# Nanobody design against ribosomal protein L30e

The target was 50S ribosomal protein L30e from a Thermoplasmata archaeon.

Target sequence: MNAVDIIRNLSRQGKVLYGADQARKSLERGIEVKLIIMAKNCPKDKREKIEKLAVERKVPIYYYDDTAENLGILCGKPFVVTTLTVLDNGSVDISPLLSGVSNYE

Starting nanobody, numbered sequentially like the target: QVQLVESGGGLVQAGGSLRLSCAASGSTLNFLLMGWYRQAPGKQRELVATILFSGGTDYADSVKGRFTISRDNAKNTVYLQMNSLKPEDTAVYYCRHQPAVSRGGVDYWGQGTQVTVSS

Computed backbone of the complex, before any changes:
């Protein structure tokens, strides 16, 4: 299952939050976050703040190789999604988003 | 297996400059954090500088204004430009890379490169 299919399924079957503010707040509050998905054009100041918090909380970030506009479309939302916060993946297997390049293991 | 290769260390007179580099050979991973730490004889390892994937930097107070960290994400390489070096900068310098996406949050460390600053 490719990244696009996994993200689509997370938005439908998982427990997710939308937007950079929700990602920041979740990380600041110490809520268990399984994964952050970040669009290519997330504004630098928001991206850096989330990255710093993710380092502290040891939360993985998957860098989605497309725009926030397209991430919004993928999630079926009428708004731009710069950041997707995965709180619970449910039955969706997110391990392909969490694995590094296998030939470096 | 990711291997970090440091270079650029050596002996330099006080007031001089060195440039360290550290490449993550054999890797196309995105690294959320790249950084430099140092350990002087008889002291604990201390943070020198870090740089986030997006370019945000942080520096130890003792090196602000003298050291500049930078990264090249295409080469998975981090650099430390060290200017106005002082004898107290003498240490083994280690690079650290934290992957953006990995199970368990495993960090990679280099073997270290010696920097010696003579008075």
């Amino acid at each position: 299952m490719n990244a696009v299919d996994i993200i689509r399924n997370l938005s439908r079957q998982g427990k997710v939050l939308y937007g950079a503010d929700q990602a920041r707040k979740s990380l600041e509050r110490g809520i268990e976050v399984k994964l952050i998905i970040m669009a290519k054009n997330c504004p630098k100041d928001k991206r850096e703040k989330i990255e710093k918090l993710a380092v502290e909380r040891k939360v993985p970030i998957y860098y989605y190789d497309d725009t926030a506009e397209n991430l919004g479309i993928l999630c079926g939302k009428p708004f731009v999604v710069t950041t997707l916060t995965v709180l619970d993946n449910g039955s969706v297997d997110i391990s392909p988003l969490l694995s590094g390049v296998s030939n470096y293991e | 297996q990711v291997q970090l290769v440091e270079s650029g260390g050596g002996l330099v007179q006080a007031g001089g400059s060195l440039r360290l580099s550290c490449a993550a050979s054999g890797s196309t991973l995105n690294f959320l954090l790249m950084g430099w730490y140092r350990q002087a004889p008889g002291k604990q390892r201390e943070l020198v500088a870090t740089i986030l994937f997006s370019g945000g930097t942080d520096y130890a107070d003792s090196v602000k204004g003298r050291f500049t960290i930078s990264r090249d994400n295409a080469k998975n390489t981090v650099y430390l430009q060290m200017n106005s070096l002082k004898p107290e900068d003498t240490a083994v310098y280690y690079c650290r890379h934290q992957p953006a996406v990995s199970r368990g949050g495993v960090d990679y460390w280099g073997q270290g490169t010696q920097v010696t600053v003579s008075s």

All structures and effects on binding were inferred from computational predictions rather than measured.

Step 1. L32F/L52A changed two leucines of the starting design, the first baseline. L32 in CDR1 had rested against target E51, A54 and V55, and L52 in CDR2 against target E51 and K52. Carrying these edits, the binder was predicted to be far weaker. It had no reliable placement, perhaps because a bulkier ring and a shorter side chain spoiled the fit along the target helix.

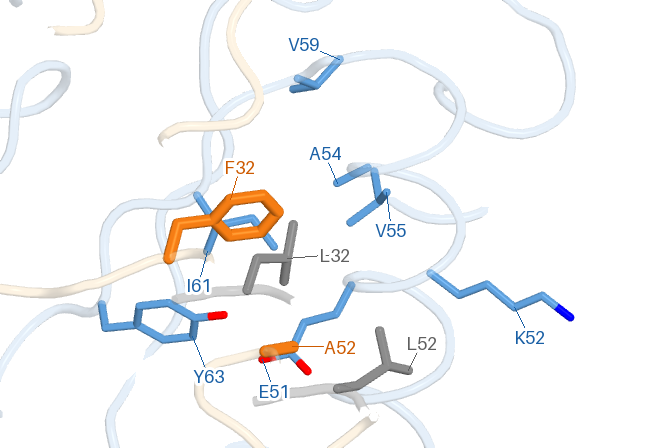
L32F/L52A near target E51, K52, A54 and V55, with old side chains gray, new ones orange and target residues blue. Each close-up shows one of several predicted models, with close polar atoms joined by dashes; the text counts only contacts that most of the models share.

Step 2. L29S/L33T/G55K/G56R altered CDR1 and CDR2. L29 had contacted target G100 and V101, and L33 target V55; G55 had grazed target E48, to which G56 made a backbone hydrogen bond. Against the target, the edits made for a much worse predicted binder. No dependable pose emerged; lost hydrophobic contact and reduced loop flexibility were both plausible causes.

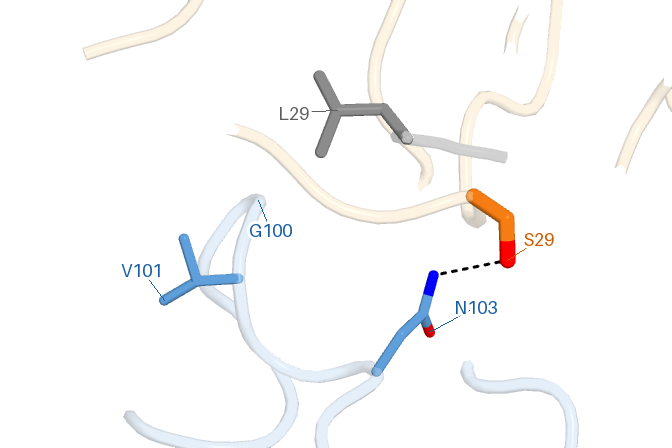
L29S near target G100, V101 and N103.

Step 3. G26S/S27Y/G55D/A100G touched all three loops. G26 and S27 had bordered target Y104, and G55 target E48. A100 in CDR3 had lain against target Y63 and formed a backbone hydrogen bond with target I61. Following the edits, the binder was expected to bind far more weakly. Its position became uncertain. Aspartate may have repelled E48, or glycine loosened the backbone pairing.

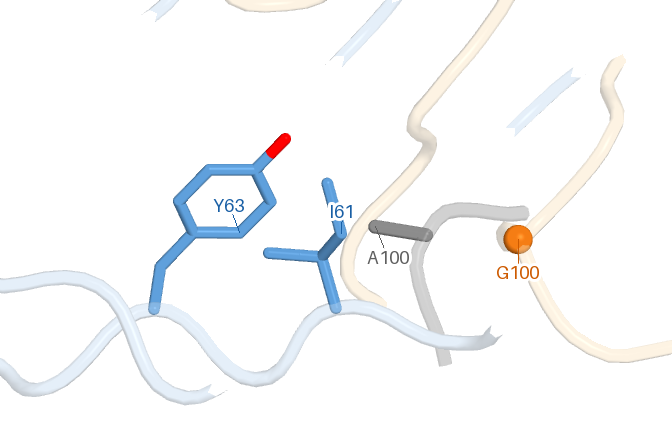
A100G near target I61 and Y63.

Step 4. G26H/F53V replaced a glycine at the edge of target Y104 and a CDR2 ring lying against target Y63. Introducing the pair sharply lowered predicted affinity. H26 found no lasting partner, V53 still reached Y63, and binder S54 lost its contact with target E48. A new salt bridge from binder D107 to target K58 did not compensate. Valine may have been too small, though its effect was not isolated.

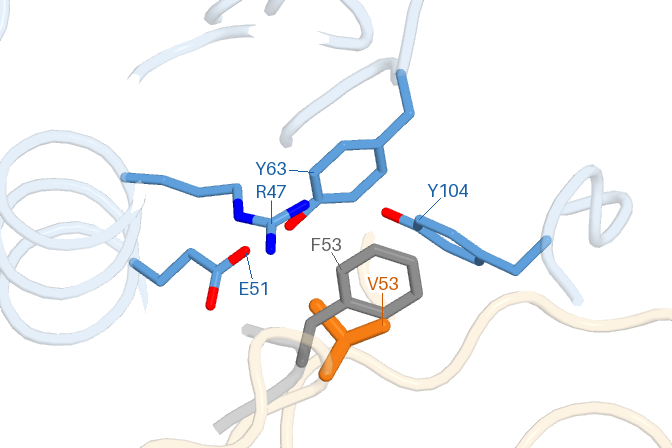
F53V near target R47, E51 and Y63.

Step 5. L29I/M34Q/F53Y/V106A changed L29, beside target G100 and V101, F53, against target Y63, and two residues without stable target contacts. The combination was predicted to improve binding, and it became the baseline. I29 retained G100, Y53 retained Y63, and Q34 and A106 stayed uninvolved. Binder T28 gained a backbone hydrogen bond with target S102, while binder V101 and R103 reached target G100 and P60, respectively. The loops may have settled more closely, but no single edit could be credited.

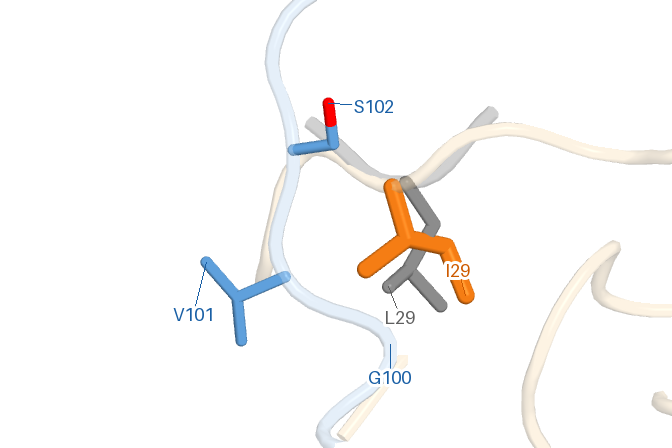
L29I near target G100, V101 and S102.

Step 6. T28N replaced the CDR1 residue whose backbone paired with target S102. With it introduced, the predicted verdict was essentially no change, and T28 stayed. N28 kept the pairing, lay against S102 and hydrogen-bonded to the backbone of target Y104, while binder N30 gained contacts with target G100 and S102. These additions along the target's tail apparently counted for little.

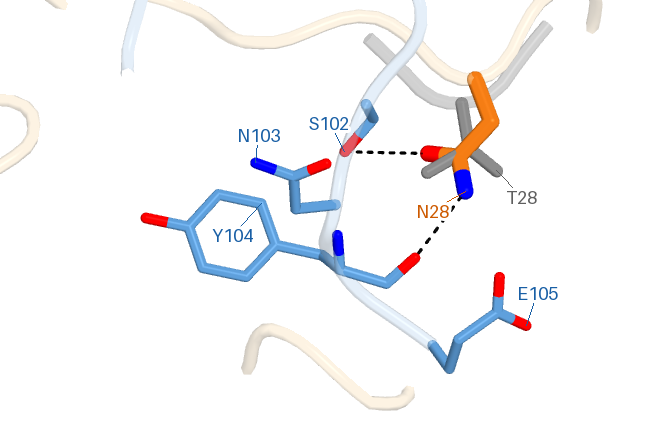
T28N near target S102, N103 and Y104.

Step 7. N30S/G55Y changed N30, which had leaned on target Y63, and the glycine next to target E48. Carrying both, the binder was predicted to be much weaker than the baseline. S30 only brushed target Y63, S102 and Y104, Y55 skimmed target K44, and binder G56 lost its backbone hydrogen bond to E48. Shortening one side chain and crowding the CDR2 turn could each have contributed.

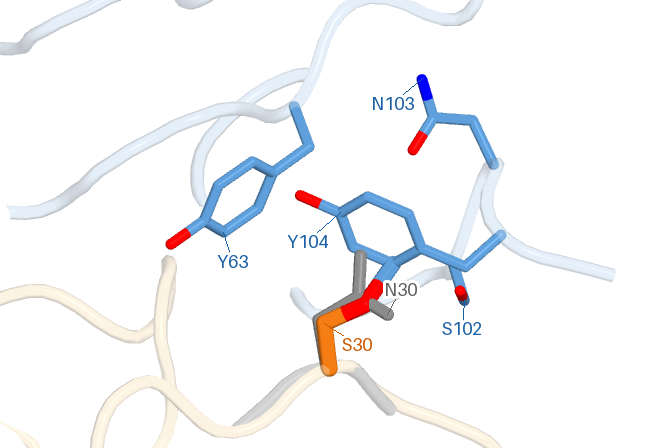
N30S near target Y63, S102 and Y104.

Step 8. Y53D put a small acid in place of the ring against target Y63. Against the target, this made for a far worse binder in the prediction. The edit alone left no credible pose. It likely removed valuable aromatic contact while bringing negative charge near target E51.

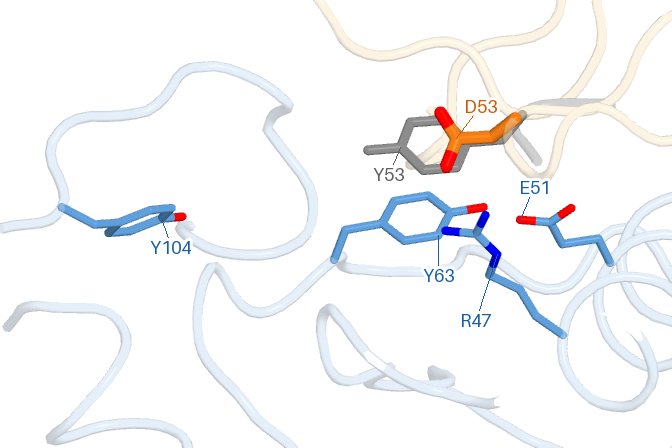
Y53D near target R47, E51 and Y63.

Step 9. L33R/L52H/G55P/G56V altered residues facing the target helix. L33 had touched target V55, L52 target E48, E51 and K52, and both glycines had adjoined E48. Following these edits, the binder was predicted to bind much more weakly. It could not be placed reliably. Polar replacements for the leucines and a stiffer turn may both have hurt.

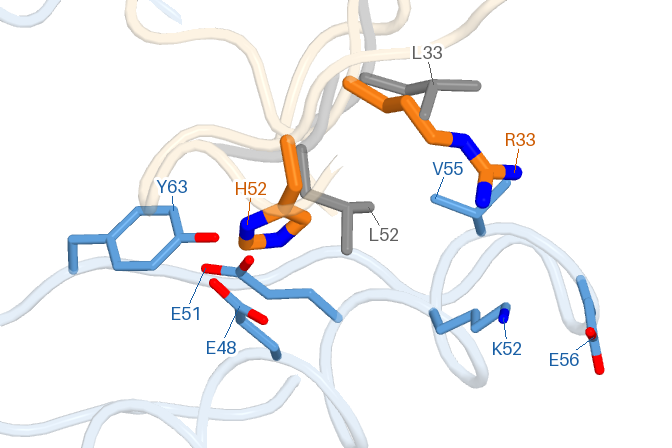
L52H/L33R laid onto the earlier design's pose, near target E48, E51, K52 and V55.

Step 10. S54Y/Q98F added two rings. S54 in CDR2 had nestled against target R47 and E48, hydrogen-bonding to target E51 through both backbone and side chain; Q98 in CDR3 had grazed target V55. Introducing them greatly lowered computed affinity. No convincing complex formed, possibly because tyrosine could neither fit serine's space nor reproduce its bonds.

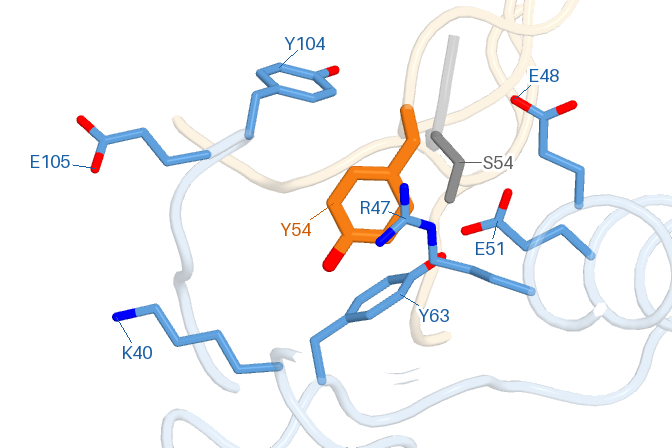
S54Y near target R47, E48 and E51.

Step 11. D107S removed a CDR3 charge that had no consistent target contact. It was predicted to improve binding and was carried forward. S107 had no consistent partner either, and binder V101 and R103 lost touch with target P60. The contacts did not explain the gain.

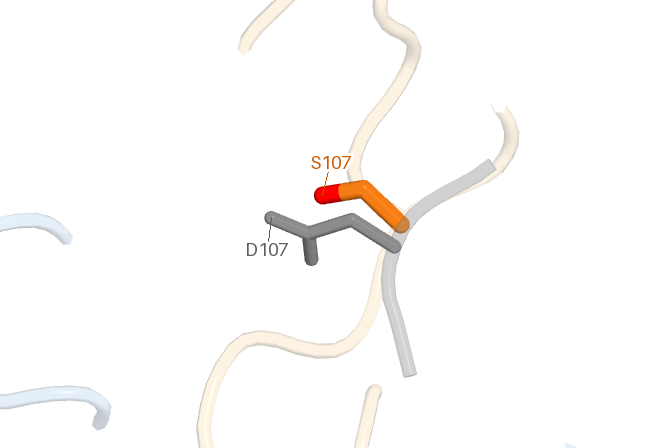
D107S, with no target residue close enough to be drawn.

Step 12. I29E/V101T made two hydrophobic positions polar. I29 had lightly touched target G100, and binder V101 had sat against target Y62, L98 and G100. With the pair introduced, the predicted verdict was improvement, giving a new baseline. E29 hydrogen-bonded to target S99. T101 contacted target Y62, L97 and L98, bonded to the backbones of L97 and S99, and paired its own backbone with S99. Binder P99 also gained contact with target S99 and V101, and binder R103 with target L98. Threonine resembles valine in shape but adds a hydroxyl, which plausibly suited these exposed backbone groups, though E29 may have shared the credit.

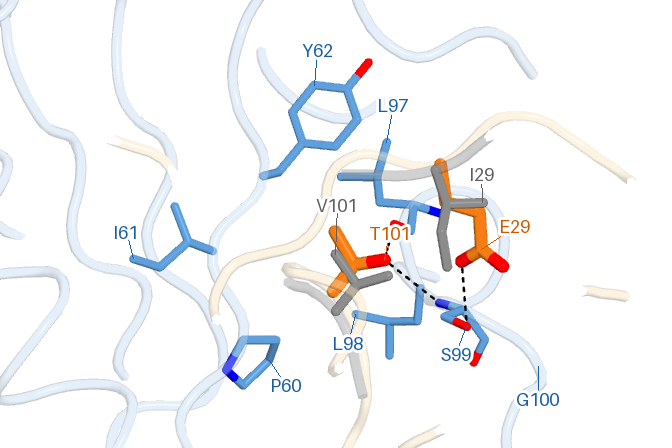
V101T/I29E near target Y62, L97, L98 and S99.

Step 13. L52F/Y53L/P99L/G105R changed CDR2 and CDR3. L52 had contacted target E51 and K52, Y53 target E51 and Y63, and P99 target S99 and V101; G105 had skirted target K58 and N103. Carrying these edits, the binder was expected to be far weaker than the baseline. Its pose was unresolved. Losing the ring at 53 fitted earlier results, although a reshaped CDR3 could also have been responsible.

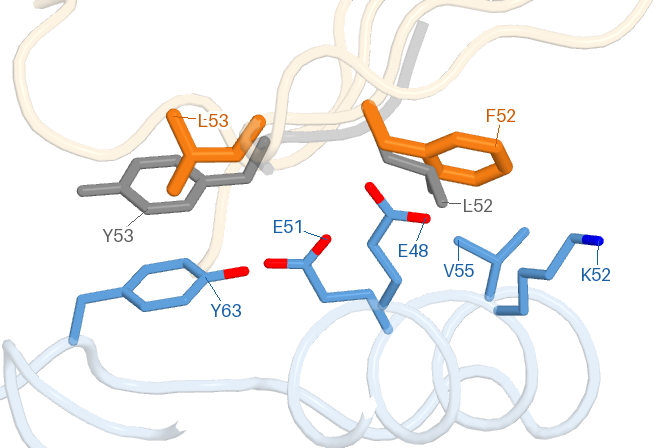
L52F/Y53L laid onto the earlier design's pose, near target E51, K52 and Y63.

Step 14. G55I added a branched side chain where glycine had just reached target E48. Against the target, it made for a much worse modelled binder. I55 pressed against target K44 and E48, while binder T101 lost its hydrogen bond to the backbone of target L97. Every design replacing G55 had fared badly, suggesting that the turn needed glycine's small size or backbone freedom.

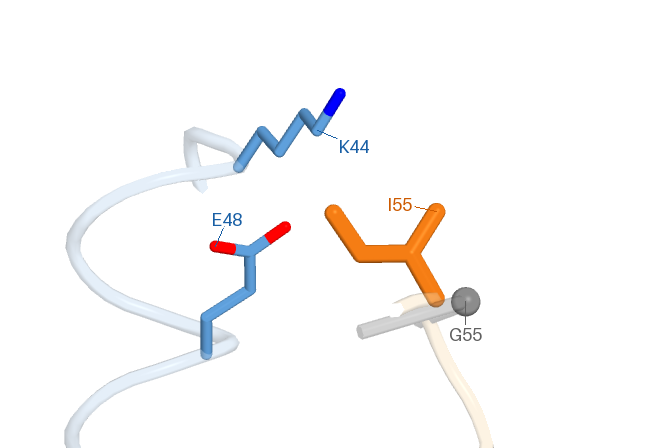
G55I near target K44 and E48.

Step 15. Y53F/T101A/G104A/S107R removed the hydroxyls of Y53, beside target E51 and Y63, and T101, bonded to target L97 and S99. G104 had grazed target K58 and N103, and S107 target V101 and N103. Following the edits, the binder was predicted to bind more weakly. F53 kept only Y63, and A101 touched target L98 and paired with the backbone of target I61. A104 and R107 made no lasting contacts, and binder P99 and A106 lost contacts with the target's tail. A looser hold on that tail was the likely cost.

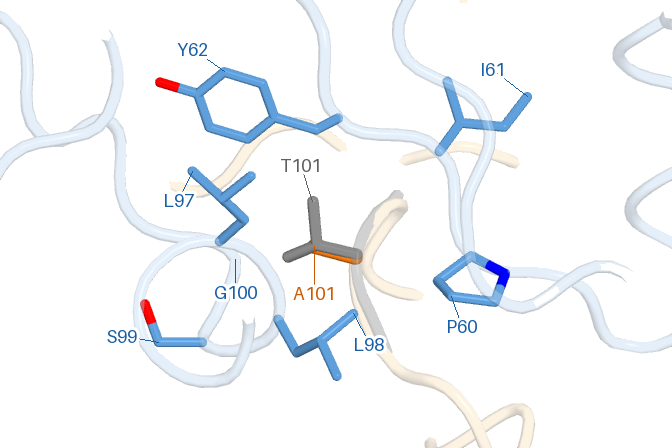
T101A near target I61, L97, L98 and S99.

Step 16. Y53F/G56S/T101A/R103P removed the same two hydroxyls and also changed G56, close to target E48, and R103, against target L98. Introducing them lowered predicted affinity. F53 kept target E51 and Y63, S56 met E48, and P103 kept L98. A101 also touched L98 and paired with the backbones of target I61 and S99, but lacked threonine's side-chain bonds. Their loss may have explained both this step and the previous one, although T101A was never separated from Y53F.

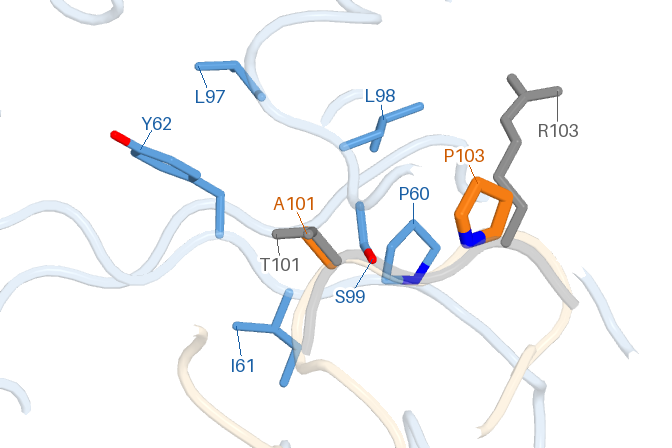
T101A/R103P near target I61, L97, L98 and S99.

The best design came from step 12 and carried I29E/V101T on top of L29I/M34Q/F53Y/V106A and D107S. It had a confidently modelled interface and was predicted to bind far better than the start.

Final sequence: QVQLVESGGGLVQAGGSLRLSCAASGSTENFLLQGWYRQAPGKQRELVATILYSGGTDYADSVKGRFTISRDNAKNTVYLQMNSLKPEDTAVYYCRHQPATSRGGASYWGQGTQVTVSS

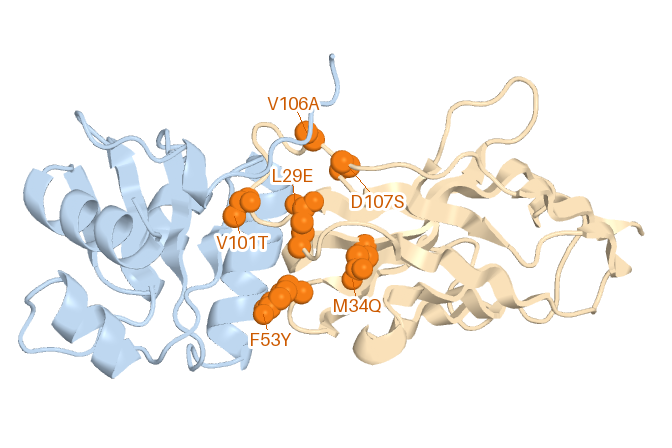
The final complex, with the target pale blue, the binder pale orange and side chains that differ from the start as orange spheres.

The predictions favored a binder spanning three parts of the target. Along the helix from R47 to V55, they favored leucines at binder positions 32, 33 and 52, a small hydrogen-bonding serine at 54, and glycines at 55 and 56. At the strand from I61 to Y63, they favored an aromatic ring at binder 53, supported by N30 and the backbone pairing of A100. From target L97 into the tail, they favored hydrogen bonds from binder T101 and E29, with binder P99, R103, A106 and Y108 lying alongside.

The clearest things to avoid, each tested alone, were an acid at binder 53 and a bulky side chain at 55. Removing the acid at binder 107 was favored, for no evident structural reason. The other preferences rested on combined edits and modelled contacts, and were less certain. Extra contacts alone did not ensure better predicted binding.